The starting design is a 76-residue helical minibinder that rests mainly its first two helices against CooF, a bacterial 4Fe-4S iron-sulfur binding protein.

Target sequence: MKQVIVNPEKCVGCMQCMLACAVAHSRSESLFAAVQETPKPRARVHVGAGMFNQGFPNRCRHCDPAPCQLACLTGAIFRDAATHTVFVNPDRCINCASCAMACPYGVLRFHEHAAAPPGKTVAVKCDNCDARVARGQIPACVEVCKTGALVYDEITHAMNEKTRQVARTMSADAAAQGLPDTVALYNTLKQAAVKAGAAIRR

Starting binder: QDFETMLDAFFFFGDDEEVYEEMYENFAEPRREVRKGLPFTSKEELLEFLREEGVLEEFGVSDEKLREFVDWIFEN

On binder helix 1, F12 and F13 cover a hydrophobic patch around target M18, L19, A22 and V35. Helix 2 runs past target R109, M15 and A49, while helix 4 meets target F32. All structures and binding outcomes here come from a prediction model, not from measurement. Each step mutates the current lead, the best design so far.

## Step 1: E18W/E29S

Q: Binder E18 forms salt bridges with target R42 and R109, and E29 touches target N53. What happens without these two acids?

A: Predicted binding is weaker. W18 lies against target H46, S29 finds no lasting partner, and binder N26 loses its hydrogen bond to target V47. The new packing probably cannot repay the lost charge pairs.

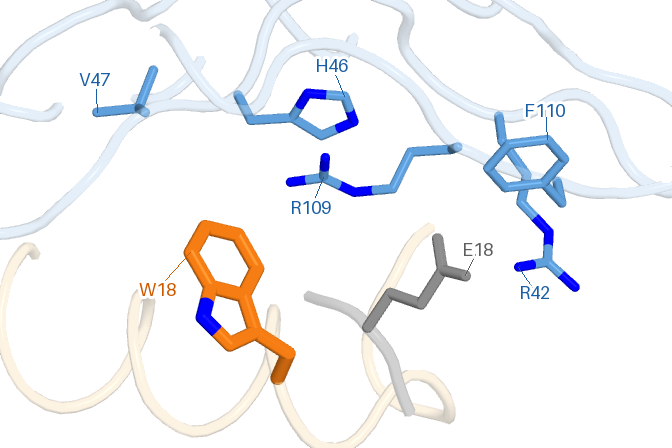
E18W, old side chain in gray and new in orange, with target R42, H46 and R109 in blue. These views use one predicted model apiece and draw its polar contacts as dashes; a bond that most other predictions lack is treated as absent in the text.

## Step 2: D15Y/E22H/F59A

Q: Binder D15 pairs with target K40, E22 hydrogen-bonds to the backbone of target A49, and F59 contacts target F32 and V35. What if all three change?

A: Computed binding goes down sharply, and the binder cannot be placed reliably. Losing two acids and an aromatic ring may be too much at once.

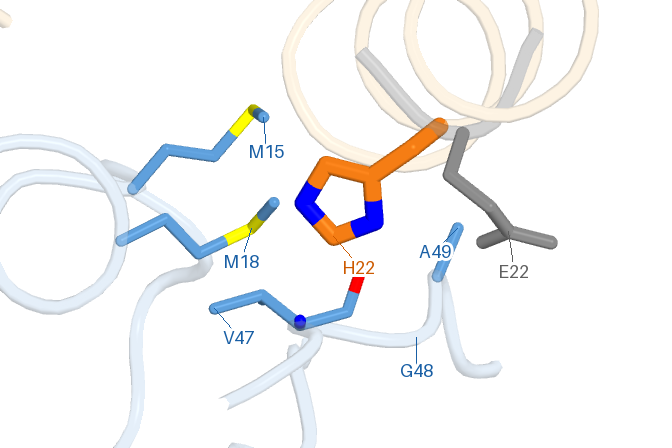
E22H, overlaid on the earlier pose, near target M15, V47 and A49.

## Step 3: F12M/F59Y

Q: Binder F12 sits among target L19, A22, V23, L31, A34, V35, K40 and P41, while F59 meets target F32 and V35. How do methionine and tyrosine compare?

A: Predicted binding is improved, making this the current lead. M12 keeps target L19, A22, A34 and V35, and Y59 holds target F32 and adds a backbone hydrogen bond with target Q36. Flexible methionine may fit the patch more comfortably, though either mutation could be responsible.

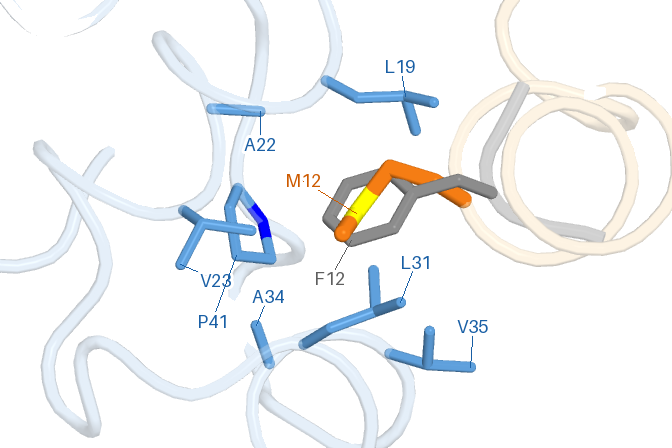
F12M among target L19, A22, A34 and V35.

## Step 4: E18N/Y59R

Q: Binder E18 bridges to target R42 and R109, and Y59 leans on target F32. What do a neutral amide and an arginine do here?

A: The variant is predicted to bind far worse. N18 still touches target R109 but forms no salt bridge, while R59 keeps the tyrosine's contacts. Lost charge pairing is a likely contributor.

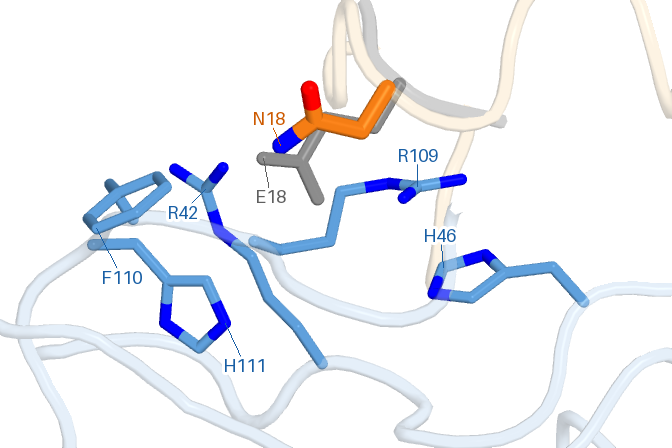
E18N beside target R42, H46 and R109.

## Step 5: D16A/E25L

Q: Binder loop residue D16 forms a salt bridge with target R42, and E25 on helix 2 touches target A49. What if both turn nonpolar?

A: Predicted binding is reduced. L25 still meets target A49, but A16 only grazes target R42. A new bridge from binder D15 to target K40 apparently does not compensate.

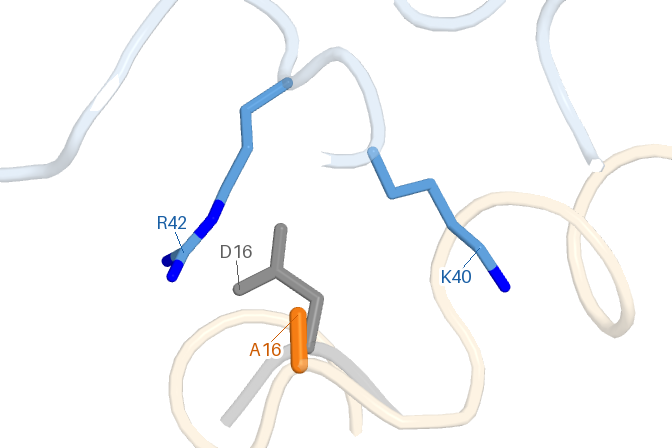
D16A with target K40 and R42.

## Step 6: A9M/G14E/F40G

Q: Binder A9 on helix 1 hardly reaches target L19, and loop residues G14 and F40 have no regular target partner. What comes of enlarging the first two and trimming the third?

A: Computed binding goes up, and all three mutations join the current lead. M9 nestles against target M15, M18 and L19, E14 forms a salt bridge with target K40, and G40 stays off the interface. Fuller hydrophobic coverage and the added charge pair plausibly both help.

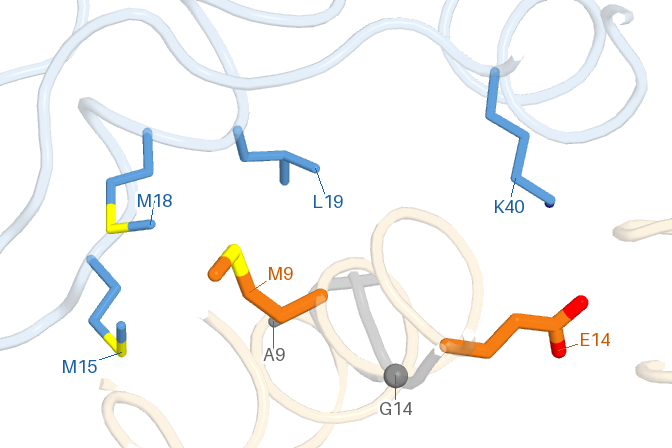
A9M and G14E with target M15, M18, L19 and K40.

## Step 7: F11Q/E25V

Q: Binder F11 makes a backbone hydrogen bond with target K40, and E25 rests on target A49. How do glutamine and valine fare?

A: Predicted binding is much weaker, with no dependable arrangement to inspect. Valine is a poor helix former and F11 may support the binder's fold, but both explanations are guesses.

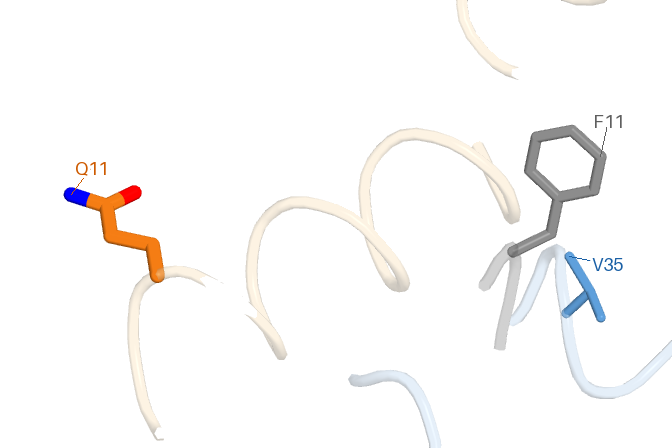
F11Q, superimposed on the earlier pose, near target V35.

## Step 8: Q1G/M12L

Q: Binder Q1 touches target C14, and M12 contacts target L19, A34, V35 and P41. What do glycine and leucine change?

A: Predicted binding is essentially unchanged, so the current lead stays. L12 keeps those partners and adds target L31, while G1 loses its contact and binder F11 and E14 lose their bonds to target K40. Leucine seems an acceptable filler here, although gains and losses may cancel.

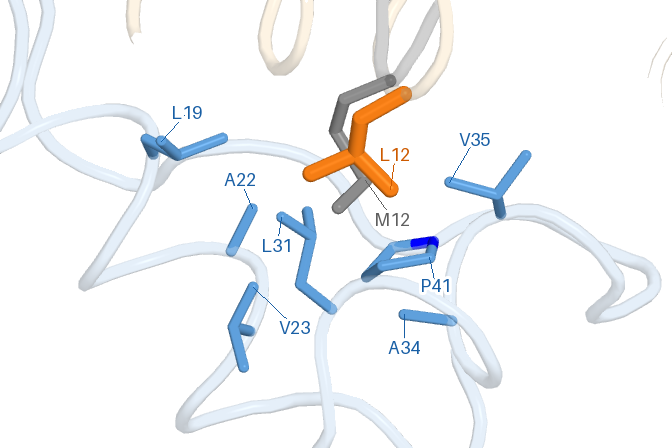
M12L among target L19, L31, A34, V35 and P41.

## Step 9: Q1Y/D16H

Q: Binder Q1 lies against target C14, and D16 pairs with target R42. What if both become rings?

A: Computed binding drops steeply, leaving the binder's position uncertain. Mostly neutral histidine is probably a poor substitute for an acid beside arginine, though the tyrosine may also matter.

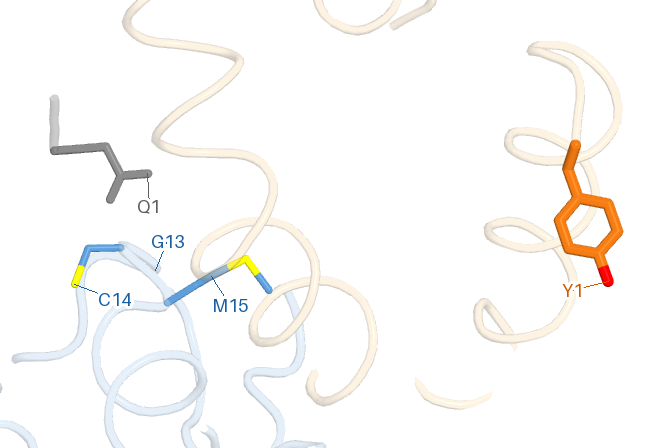
Q1Y, overlaid on the earlier pose, by target G13, C14 and M15.

## Step 10: D8V/E14W

Q: Binder D8 contacts target L19 and L31, and E14 bridges to target K40. How do hydrophobic replacements perform?

A: This version is predicted to bind worse. V8 keeps both leucines, but W14 merely brushes target K40, and binder M12 and F13 lose touch with target L19. The missing salt bridge and looser central packing could each contribute.

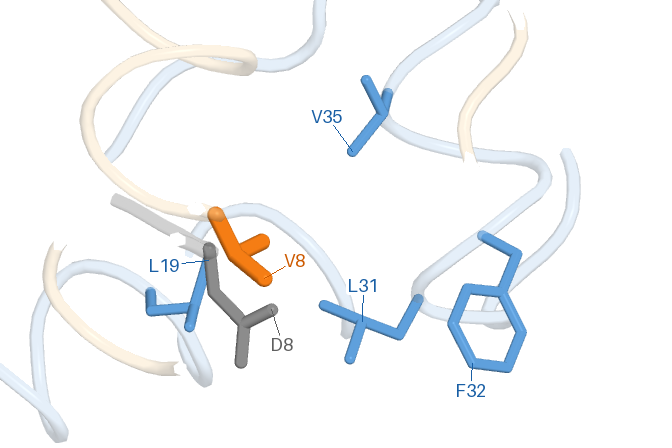
D8V near target L19, L31, F32 and V35.

## Step 11: N26D/E58H

Q: Binder N26 touches target M15 and A49 and hydrogen-bonds to the backbone of target V47, while E58 meets target F32. What follows from aspartate and histidine?

A: Predicted binding is greatly reduced. H58 still meets target F32, but D26 retains only target M15. Asparagine can donate a hydrogen bond to a backbone carbonyl and charged aspartate cannot, which may explain part of the loss.

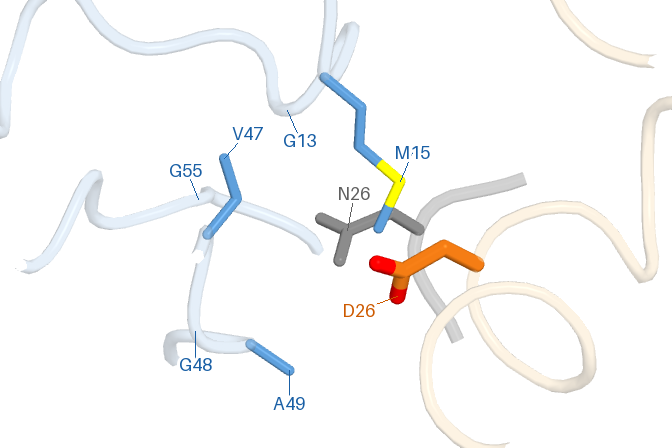
N26D with target M15, V47 and A49.

## Step 12: E22W/G60V

Q: Binder E22 now hydrogen-bonds to target H46, and loop residue G60 skims target Q36. What does extra bulk do?

A: Predicted binding is far weaker. W22 spreads over target M15, V47, G48 and A49, and V60 engages target Q36, but the bond to target H46 and the salt bridge to target K40 disappear. The bulk may unsettle better interactions than it creates.

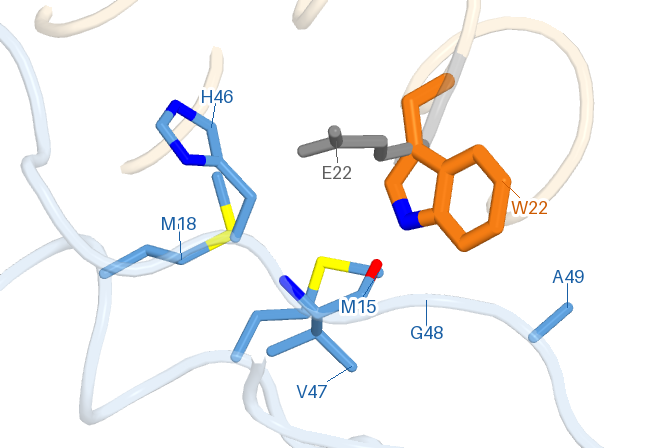
E22W beside target M15, H46, V47 and A49.

## Step 13: Q1G/V34I/Y59L

Q: Binder Q1 contacts target C14, V34 on helix 2 has no stable target contact, and Y59 lies on target F32. How does this trio turn out?

A: Computed binding goes down a long way. G1 lets go of target C14, I34 remains unengaged, and L59 still reaches target F32. The contacts explain little, but since Q1G was tolerated in step 8, suspicion falls on the lost ring or an internal effect of I34.

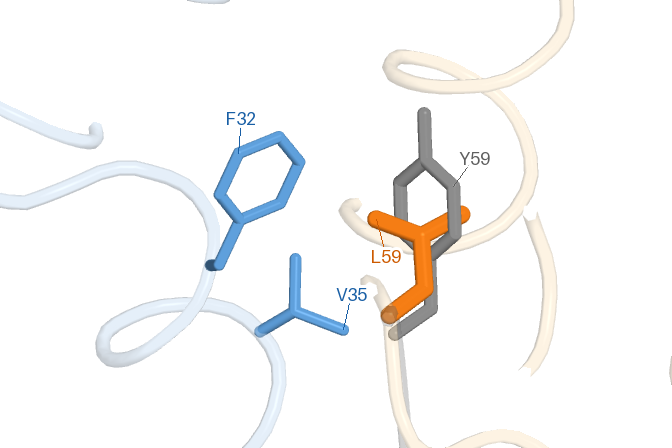
Y59L with target F32 and V35.

## Step 14: E18Y/N26D/Y59Q

Q: Binder E18 pairs with target R109, N26 bonds to the backbone of target V47, and Y59 touches target F32. What if they change together?

A: The design is predicted to bind much worse, and no trustworthy complex emerges. It probably suffers from altering a charge pair, a hydrogen bond and aromatic packing simultaneously.

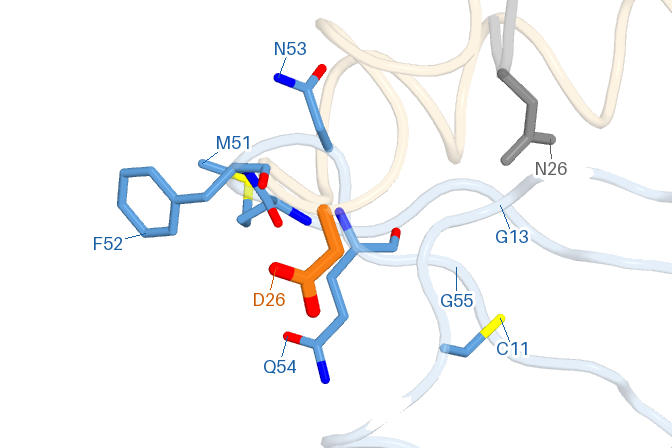
N26D, placed on the earlier pose, with target G13, N53 and G55.

## Step 15: D16N/E29D/E58D

Q: Binder D16 bridges to target R42, E29 now lacks a steady partner, and E58 contacts target F32. What is the effect of neutralizing the first and shortening the others?

A: Predicted binding is sharply reduced, with no reliable placement. Losing the charge opposite target R42 would fit steps 5 and 9, although D16 never changes alone.

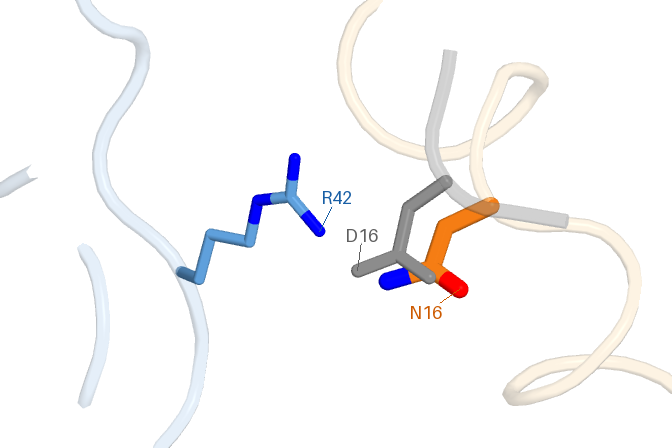
D16N, overlaid on the earlier pose, beside target R42.

## Step 16: E18R/M23I

Q: On binder helix 2, E18 pairs with target R109 and M23 rests against target M15. What do a reversed charge and a branched side chain bring?

A: Computed binding falls heavily, and the docking is too uncertain to read contacts. R18 would likely repel target R109, and isoleucine may suit the helix less well than methionine.

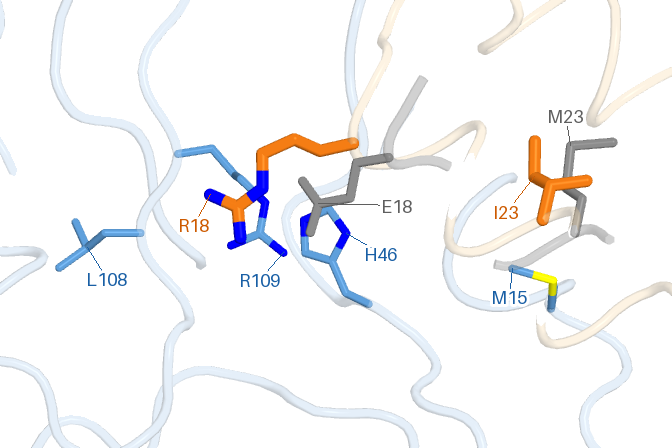
E18R and M23I with target M15, H46 and R109.

## Step 17: M12L/N26E/Y59L

Q: Binder M12 sits in the hydrophobic patch, N26 bonds to target V47, and Y59 meets target F32. How do two leucines and a glutamate behave?

A: Predicted binding is much weaker, and the binder shifts. L12 now touches target V35 and K40, L59 keeps target F32, and E26 loses the backbone bond. Given that M12L was tolerated in step 8, the other two mutations are likelier causes.

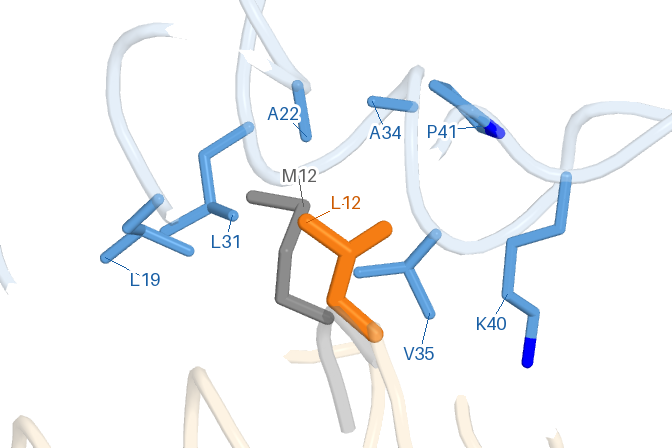
M12L, with the old binder overlaid on the new pose, near target L19, V35 and K40.

## Step 18: D8N/N26D/Y59I

Q: Binder D8 touches target L19 and L31, N26 bonds to target V47, and Y59 contacts target F32. Where does this combination land?

A: It is predicted to bind far worse, without a well-defined position on the target. The result is consistent with a preference for asparagine at binder position 26 and a ring at 59, though D8N may contribute.

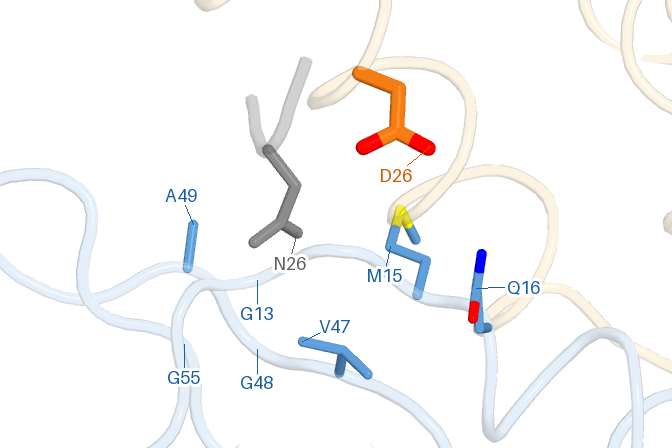
N26D, superimposed on the earlier pose, near target M15, V47 and A49.

## What this target wants

The best design carries F12M/F59Y from step 3 and A9M/G14E/F40G from step 6. Its predicted binding is much stronger than the starting design's, and its interface is modelled with confidence.

Final binder: QDFETMLDMFFMFEDDEEVYEEMYENFAEPRREVRKGLPGTSKEELLEFLREEGVLEEYGVSDEKLREFVDWIFEN

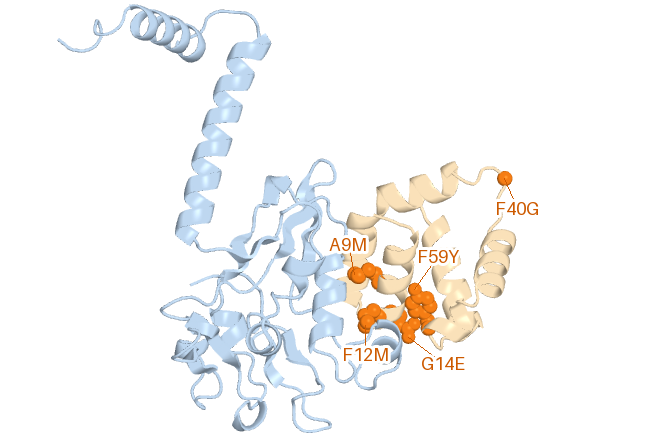
The whole final complex, target in pale blue and binder in pale orange, with mutated side chains as orange spheres.

Because mutations always came in groups, individual preferences are inferences. The predictions favor a hydrophobic face on binder helix 1, with M9, M12 and F13 covering the patch around target M18, L19 and V35. Leucine also appears workable at binder position 12. Alongside, they favor acids at binder positions 14, 16 and 18, facing target K40, R42 and R109 respectively.

Further along, the favored design keeps E22 bonded to target H46, N26 bonded to the backbone of target V47, M23 and F27 against target M15, and an aromatic residue at 59 against target F32. The predictions argue against removing the acids that face the basic patch, placing an acid at 26, giving up the ring at 59, or trading polar interactions for tryptophan's bulk.